# Tuning a nanobody against 6-carboxy-5,6,7,8-tetrahydropterin synthase

The surface this binder covers is mostly helical, a patch of aromatic and aliphatic side chains with some acidic residues alongside. It belongs to 6-carboxy-5,6,7,8-tetrahydropterin synthase from Parachlamydiales, and the binder is a 112-residue nanobody. Every structure and binding effect described here is a computational prediction, not a measurement.

Target sequence: MLTSPYCSEILLLVYSFGLNIMLFELEKSFRFEAGHVIVHHDGKCRNPHGHSYTLAVVLRSNTLIPSGPKANMVIDFNDLSNIVMPMIDQYLDHQWLNDTLESEAPTVEFIAKWIFEYLEPFLPSLYAITVFETHSSKVTYRKY

Starting nanobody: EVQLVESGGGLVQAGGSLRLSCVASGIKFSISTFAWYRQPPGNERDWVATIAIVQSAYADSVKGRFTVSRDNAKNTLYLQMNSLEPEDTATYYCWDFLKDIWGQGTLVTVSS

In silico complex, binder last:
Amino acid sequence: MLTSPYCSEILLLVYSFGLNIMLFELEKSFRFEAGHVIVHHDGKCRNPHGHSYTLAVVLRSNTLIPSGPKANMVIDFNDLSNIVMPMIDQYLDHQWLNDTLESEAPTVEFIAKWIFEYLEPFLPSLYAITVFETHSSKVTYRKY
Amino acid sequence: EVQLVESGGGLVQAGGSLRLSCVASGIKFSISTFAWYRQPPGNERDWVATIAIVQSAYADSVKGRFTVSRDNAKNTLYLQMNSLEPEDTATYYCWDFLKDIWGQGTLVTVSS
Repeated sequence: MLTSPYCSEILLLVYSFGLNIMLFELEKSFRFEAGHVIVHHDGKCRNPHGHSYTLAVVLRSNTLIPSGPKANMVIDFNDLSNIVMPMIDQYLDHQWLNDTLESEAPTVEFIAKWIFEYLEPFLPSLYAITVFETHSSKVTYRKY
Repeated sequence: EVQLVESGGGLVQAGGSLRLSCVASGIKFSISTFAWYRQPPGNERDWVATIAIVQSAYADSVKGRFTVSRDNAKNTLYLQMNSLEPEDTATYYCWDFLKDIWGQGTLVTVSS
């Protein structure tokens, strides 16, 4: 954010008007095993295959919980897990993604967007979903 | 064939209550995620509430007044609307997340 000339001007304007900008970014990772086929693919992905996926759920917030047992958190990580895990268990983990996501082409891009849209109503601070298909291959979907 | 059919709309006085129903057919209802949206006269559709298998979420404007629920045996989604205000006047739609399918809508009119 602060790496461009436009971002620098915005920061100067904020200090000039006495505004505080605080941004926390919270991430938790989850794993699941799933199979799929990309029906119309022109290579090996048109044959059934599976992956060990890693899902990263990223929240951004400029506030913390003000009081109580979860004070000074963006969200309790256990509460985050309780929101995300039912989706993983029902639709993703040990599933055939073509069926559970109702897609002929559940690519990693499709999966990331699907997860973001599923979780968005339950996570107001949701910023990004990253899905790793391999150690070296990932896609990030973010609304902004 | 997938269909969503809303019912239960009508005219109600401010402070009153209504329950909307959405009957679904041709889908795996018990594992589906559904939402209610509303379209006030002359405006765009606004999100109202979402219900997944184990959790629900609400727009700030309806929290504490509206409750979304489901009856898996009847393949029916409900929206209970209490403490209705004139600003709640809209056509209400149910929506299926997986299929991206909308119902026809049911009109709710809240008079002052």

Numbering runs sequentially along each chain and follows no antibody scheme. Substitutions are always in the binder, mostly in its binding loops, CDR1 to CDR3. Each variant is compared with the parent, the best design so far.

## 1. A52S

Q: Does the A52S variant represent an improvement in binding to the target?

A: No, it is predicted to be a large regression. In CDR2, A52 rests against target F122. Serine adds only a hydroxyl, yet the variant has no reliable binding pose, and the contacts do not explain why.

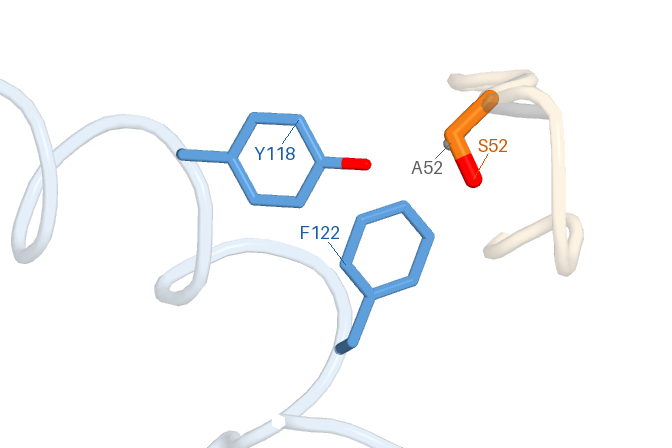
A52S overlaid on the parent's pose near target Y118 and F122, with the old side chain gray, the new one orange and target residues blue. The close-ups each come from a single predicted structure, whose polar contacts are dashed; the description keeps to bonds found in a majority of the models.

## 2. V54M, S56Y, A57I

Q: Do V54M, S56Y and A57I hurt binding?

A: Yes, predicted binding suffers badly. In the parent's CDR2, V54 touches target P86, S56 grazes target F122, and A57 lies against target P121 and F122. All three grow, and no dependable pose remains. Crowding is plausible, though no single substitution can be blamed.

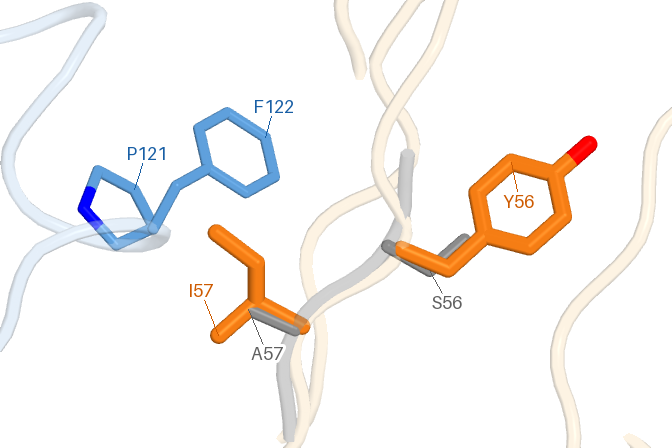
A57I and S56Y overlaid on the parent's pose beside target P121 and F122.

## 3. I31Y, Q55F, L98S

Q: How would I31Y, Q55F and L98S change engagement with the target?

A: They greatly weaken modelled engagement, leaving the binder's placement uncertain. CDR1's I31 normally packs against target Q90, CDR2's Q55 hydrogen-bonds to the backbone of target I83, and CDR3's L98 contacts target Y91 and W114. Two bulky rings arrive while a hydrophobic side chain leaves, and either could be costly.

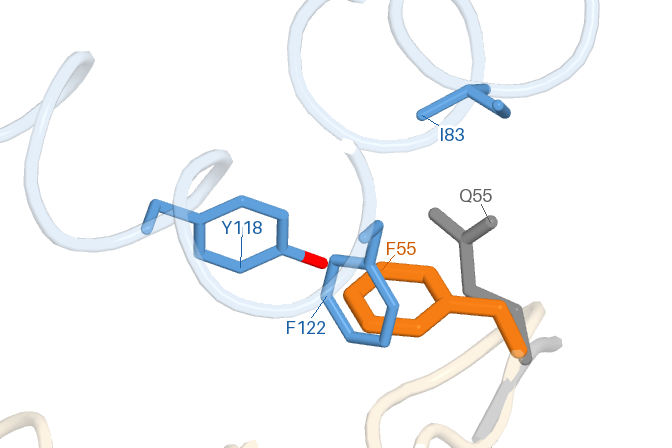
Q55F overlaid on the parent's pose among target I83, Y118 and F122.

## 4. T33N, V54L, S56A

Q: Are T33N, V54L and S56A gain-of-affinity substitutions?

A: No, together they sharply reduce predicted affinity. CDR1's T33 only brushes target Y91 and Y118, while V54 and S56 face target P86 and F122. These modest changes leave no convincing pose, for reasons the contacts do not reveal.

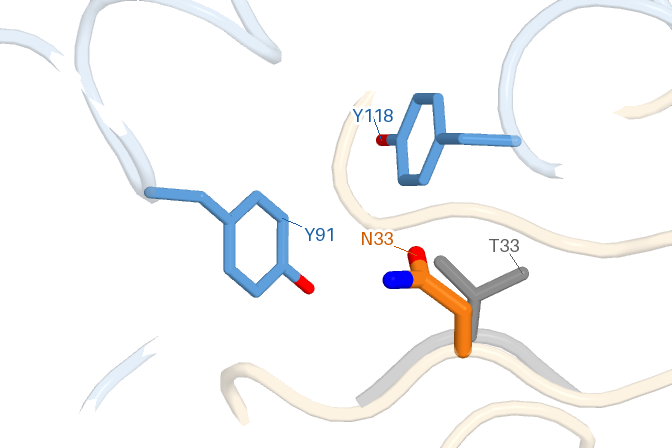
T33N overlaid on the parent's pose near target Y91 and Y118.

## 5. I31N, L98K, K99F

Q: Would I31N, L98K and K99F tighten or loosen the grip on the target?

A: Loosen it considerably, by prediction, and no clear pose survives. The hydrophobic side chains facing target Q90, Y91 and W114 become polar or charged. CDR3 also gives up K99, whose salt bridge reaches target E102. Each is a plausible liability.

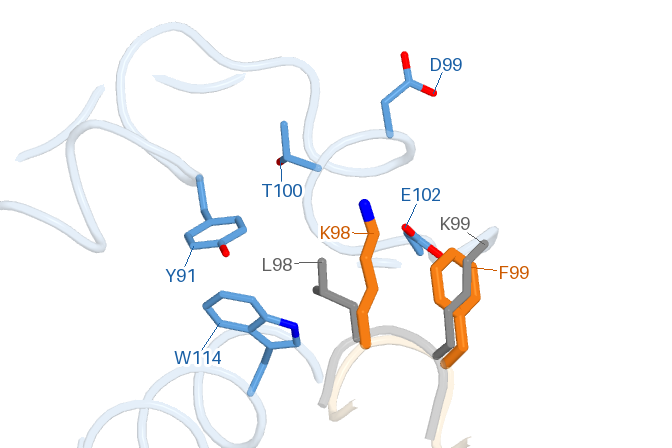
L98K and K99F overlaid on the parent's pose near target Y91, E102 and W114.

## 6. K99Y

Q: Does K99Y improve binding to the target?

A: No, the computed result is a severe regression, with no trustworthy pose. Tyrosine cannot supply the positive charge that K99 offers target E102. Since this substitution comes alone, it suggests that the salt bridge helps hold the parent in place.

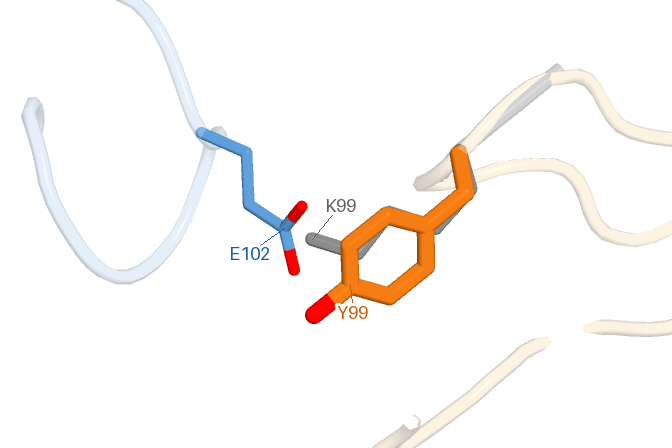
K99Y overlaid on the parent's pose beside target E102.

## 7. S32L, I53S, F97A

Q: Do S32L, I53S and F97A hurt binding?

A: Yes, binding is expected to be much poorer, and the pose becomes uncertain. CDR1's S32 skims target Y91, CDR2's I53 meets target Q90, and CDR3's F97 spans target W114, E117 and Y118. Removing that broad ring is a natural suspect, but its effect is not isolated.

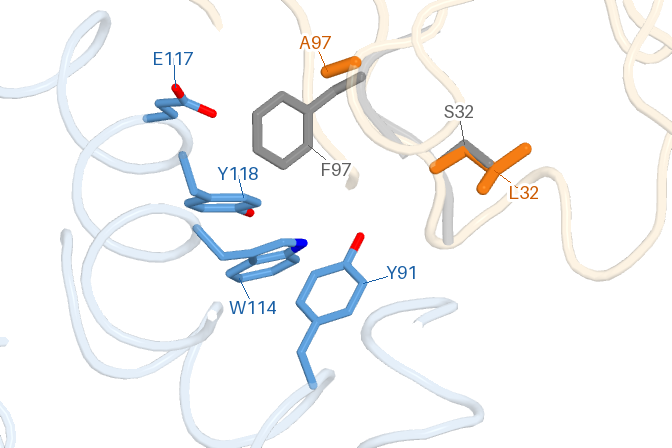
F97A and S32L overlaid on the parent's pose near target Y91, W114, E117 and Y118.

## 8. I53L, S56G, L98D

Q: How would I53L, S56G and L98D change engagement?

A: They weaken predicted engagement drastically, without yielding a reliable pose. Aspartate would put a negative charge against target Y91 and W114, near acidic target E102, which seems a poor match. Reshaping the contact with target Q90 and adding a flexible glycine to CDR2 may also contribute.

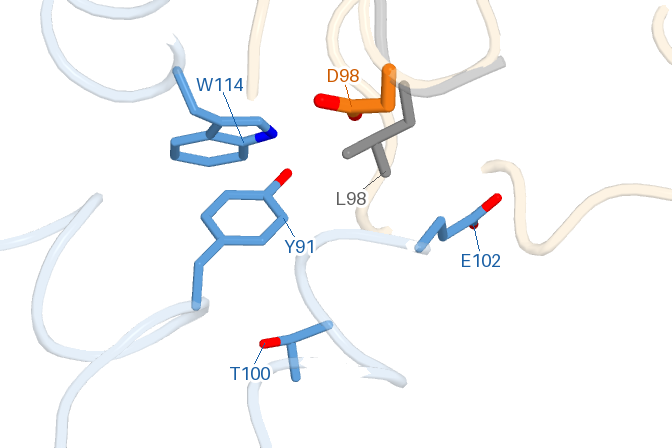
L98D overlaid on the parent's pose among target Y91, T100, E102 and W114.

## 9. K28R

Q: Is K28R a gain-of-affinity substitution?

A: Yes, predicted affinity improves. In CDR1, K28 has no lasting contact with the target. R28 hydrogen-bonds to the backbone of target D99 and forms a salt bridge with target E102. Both side chains are positive, so arginine's longer reach and extra hydrogen-bond donors probably make the difference. This variant becomes the parent.

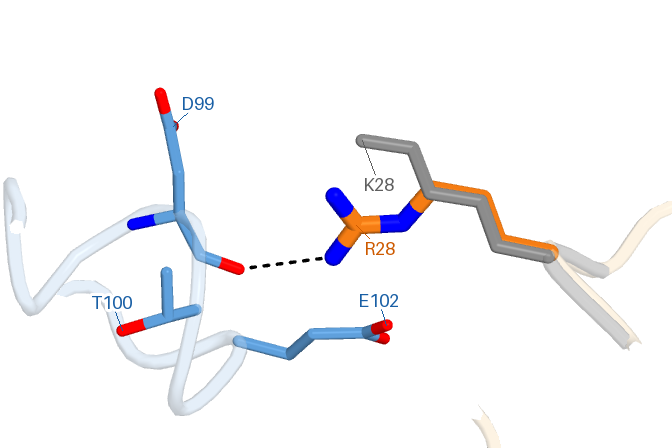
K28R beside target D99, T100 and E102.

## 10. L98F

Q: Would L98F tighten or loosen the grip?

A: Loosen it markedly, according to the prediction. L98 sits against target Y91 and W114, where another ring seems chemically reasonable. Yet this variant has no dependable pose, a result the contacts leave unexplained.

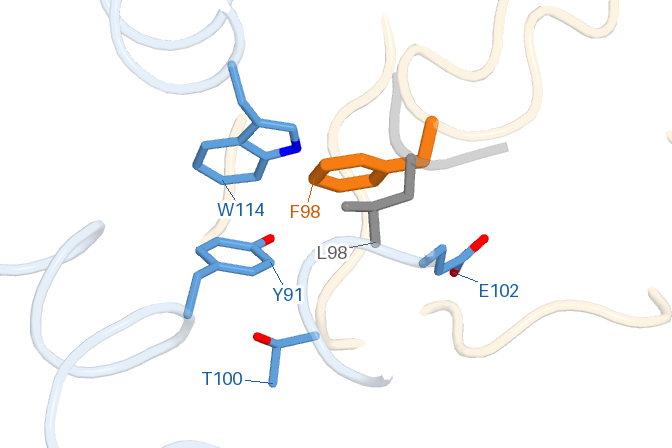
L98F among target Y91, T100, E102 and W114.

## 11. T33F

Q: Does the T33F variant represent an improvement in binding?

A: No, it is modelled as a major regression, with no credible placement. T33 lies just within reach of target Y91 and Y118. A light contact need not mean spare room, and phenylalanine may simply be too large here.

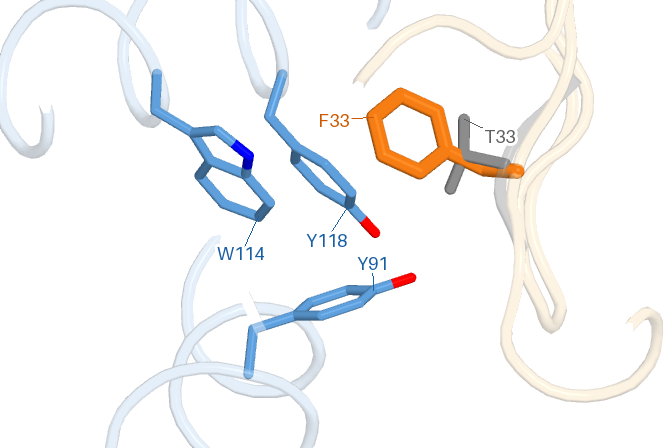
T33F overlaid on the parent's pose near target Y91, W114 and Y118.

## 12. R28K, I31R, Q55R

Q: Do R28K, I31R and Q55R hurt binding?

A: Yes, predicted binding falls steeply and the pose is unresolved. R28K undoes the earlier gain at target D99 and E102. I31R replaces a side chain that packs on target Q90, and Q55R brings a charge to hydrophobic target I83 and F122. Their separate effects are unknown.

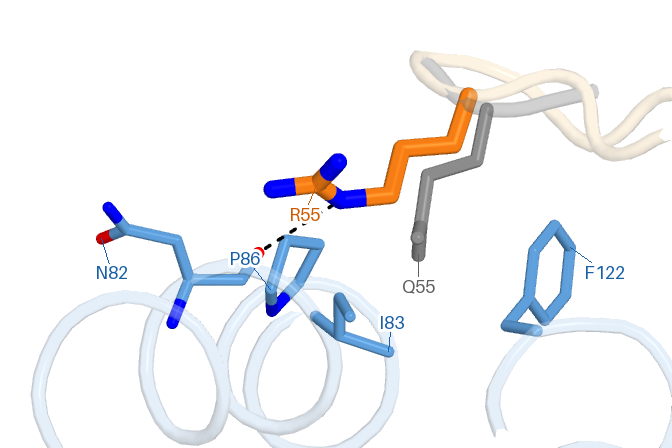
Q55R near target N82, I83, P86 and F122.

## 13. T50L

Q: How would T50L change engagement with the target?

A: It strongly weakens computed engagement, and no firm pose emerges. In CDR2, T50 fits against target P121 and F122. Leucine is more hydrophobic but also longer and differently branched, so shape may matter more here than hydrophobicity.

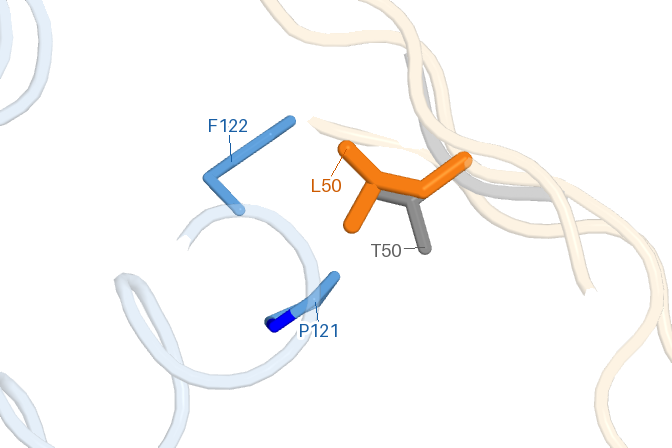
T50L overlaid on the parent's pose against target P121 and F122.

## 14. R28S, I31N, S56V

Q: Do R28S, I31N and S56V bring a gain of affinity?

A: No, expected affinity drops a long way, and placement is unreliable. Serine cannot reproduce R28's salt bridge with target E102, which probably contributes. The changes beside target Q90 and F122 could add to the loss.

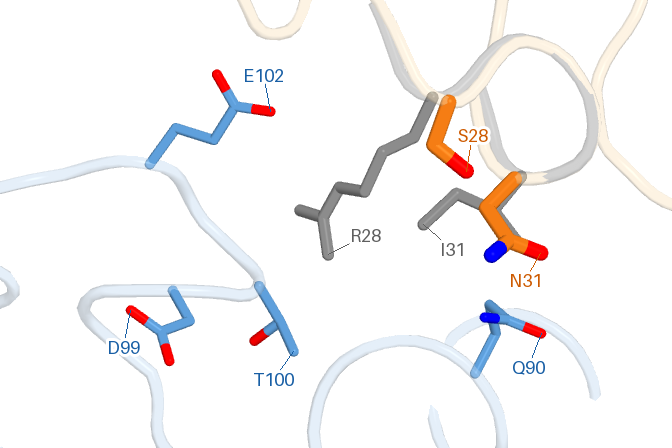
I31N and R28S overlaid on the parent's pose near target Q90, D99, T100 and E102.

## 15. R28N, Q55M, L98N

Q: Would R28N, Q55M and L98N tighten or loosen the grip?

A: Loosen it greatly in the model. N28 loses arginine's links to target D99 and E102. M55 still packs against target I83 and F122 but lacks the hydrogen bond, and N98 only grazes target Y91, E102 and W114. Lost charge pairing and thinner packing probably add up.

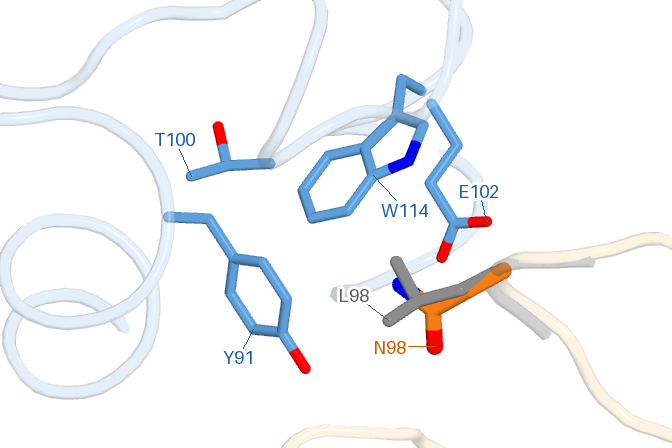
L98N among target Y91, T100, E102 and W114.

## 16. I31R, A52S, Q55L

Q: Does the variant with I31R, A52S and Q55L improve binding?

A: Yes, it is a predicted improvement. R31 gives up packing on target Q90 but keeps the backbone hydrogen bond to target Y91. S52 stays against target F122. L55 drops glutamine's hydrogen bond while still packing on hydrophobic target I83 and F122. Meanwhile, binder R28 gains a salt bridge with target D99.

That extra charge pair may help, but no one substitution can take the credit. A52S fared badly alone in the starting design, so its surroundings seem to matter. All three carry into the new parent.

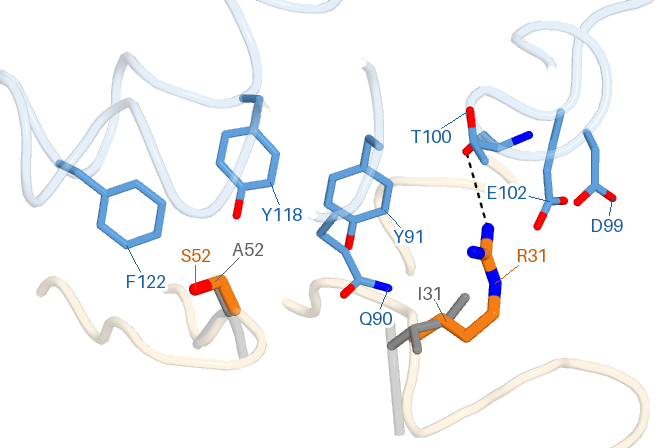
I31R and A52S with target Q90, Y91, D99, T100, E102, Y118 and F122.

## 17. L98F

Q: Does L98F hurt binding in this parent?

A: No, predicted binding is essentially unchanged. F98 keeps the contacts with target Y91 and W114 and adds target E102, while binder K99 stops packing against that glutamate. The gain and loss may cancel. The ring is tolerated here, unlike in variant 10, but the parent keeps L98.

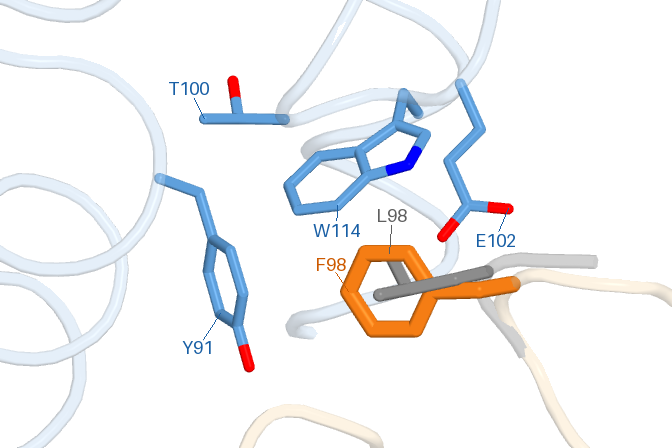
L98F beside target Y91, T100, E102 and W114.

## 18. T33V, I53P, L98F

Q: How would T33V, I53P and L98F change engagement?

A: They strengthen predicted engagement. V33, threonine's nonpolar counterpart, turns a glancing contact into packing against target Y118. P53 keeps the contact with target Q90 and may stiffen CDR2. F98 now touches target L101 as well as Y91, E102 and W114.

Binder R31 gains packing on target Y91 and T100 and a salt bridge with target E102, though binder K99 again loses its packing there. Since L98F alone was neutral, the gain presumably needs T33V, I53P or both. All three are kept.

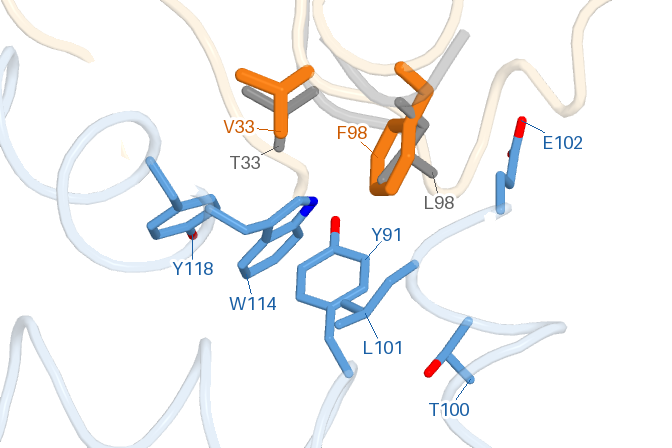
L98F and T33V among target Y91, T100, L101, E102, W114 and Y118.

## The resulting design

Variant 18 is the best overall, carrying K28R, I31R, T33V, A52S, I53P, Q55L and L98F. It is predicted to bind far better than the starting nanobody, with a confidently modelled interface. In that model, binder S52 also hydrogen-bonds to target Y118, and framework W47 rests on target P121.

Final sequence: EVQLVESGGGLVQAGGSLRLSCVASGIRFSRSVFAWYRQPPGNERDWVATISPVLSAYADSVKGRFTVSRDNAKNTLYLQMNSLEPEDTATYYCWDFFKDIWGQGTLVTVSS

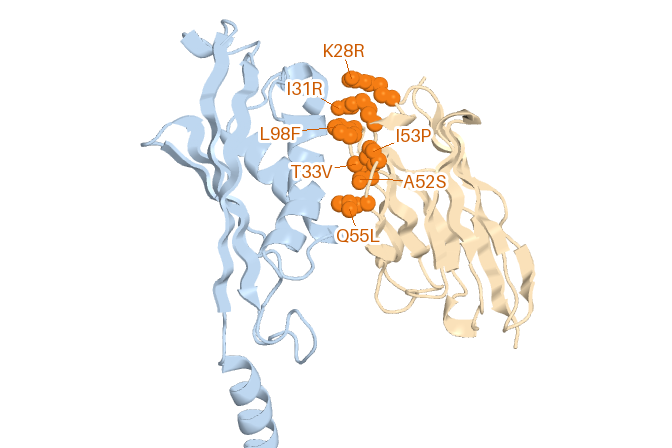
The whole final complex, with the target pale blue, the binder pale orange and side chains that differ from the start as orange spheres.

## What this target wants

The predictions favor positive charge facing target D99 and E102, supplied by binder R28, R31 and K99. Arginine at 28 and lysine at 99 have the clearest support, since each was compared with an alternative on its own.

Over the helices, they favor closely fitting, largely nonpolar side chains. Binder F97 and leucine or phenylalanine at 98 cover the aromatic patch around target W114, and V33 meets target Y118. In CDR2, compact T50, S52 and A57 sit around target F122, while P53, V54 and L55 meet target Q90, P86 and I83, respectively.

The predictions disfavor phenylalanine at binder position 33, leucine at 50 and tyrosine at 99. Polar or charged residues at 98 also look unpromising, though they appear only in combinations. Finally, A52S and L98F show that a substitution's predicted effect can depend on the rest of the binder, so a poor result in one parent need not rule it out in another.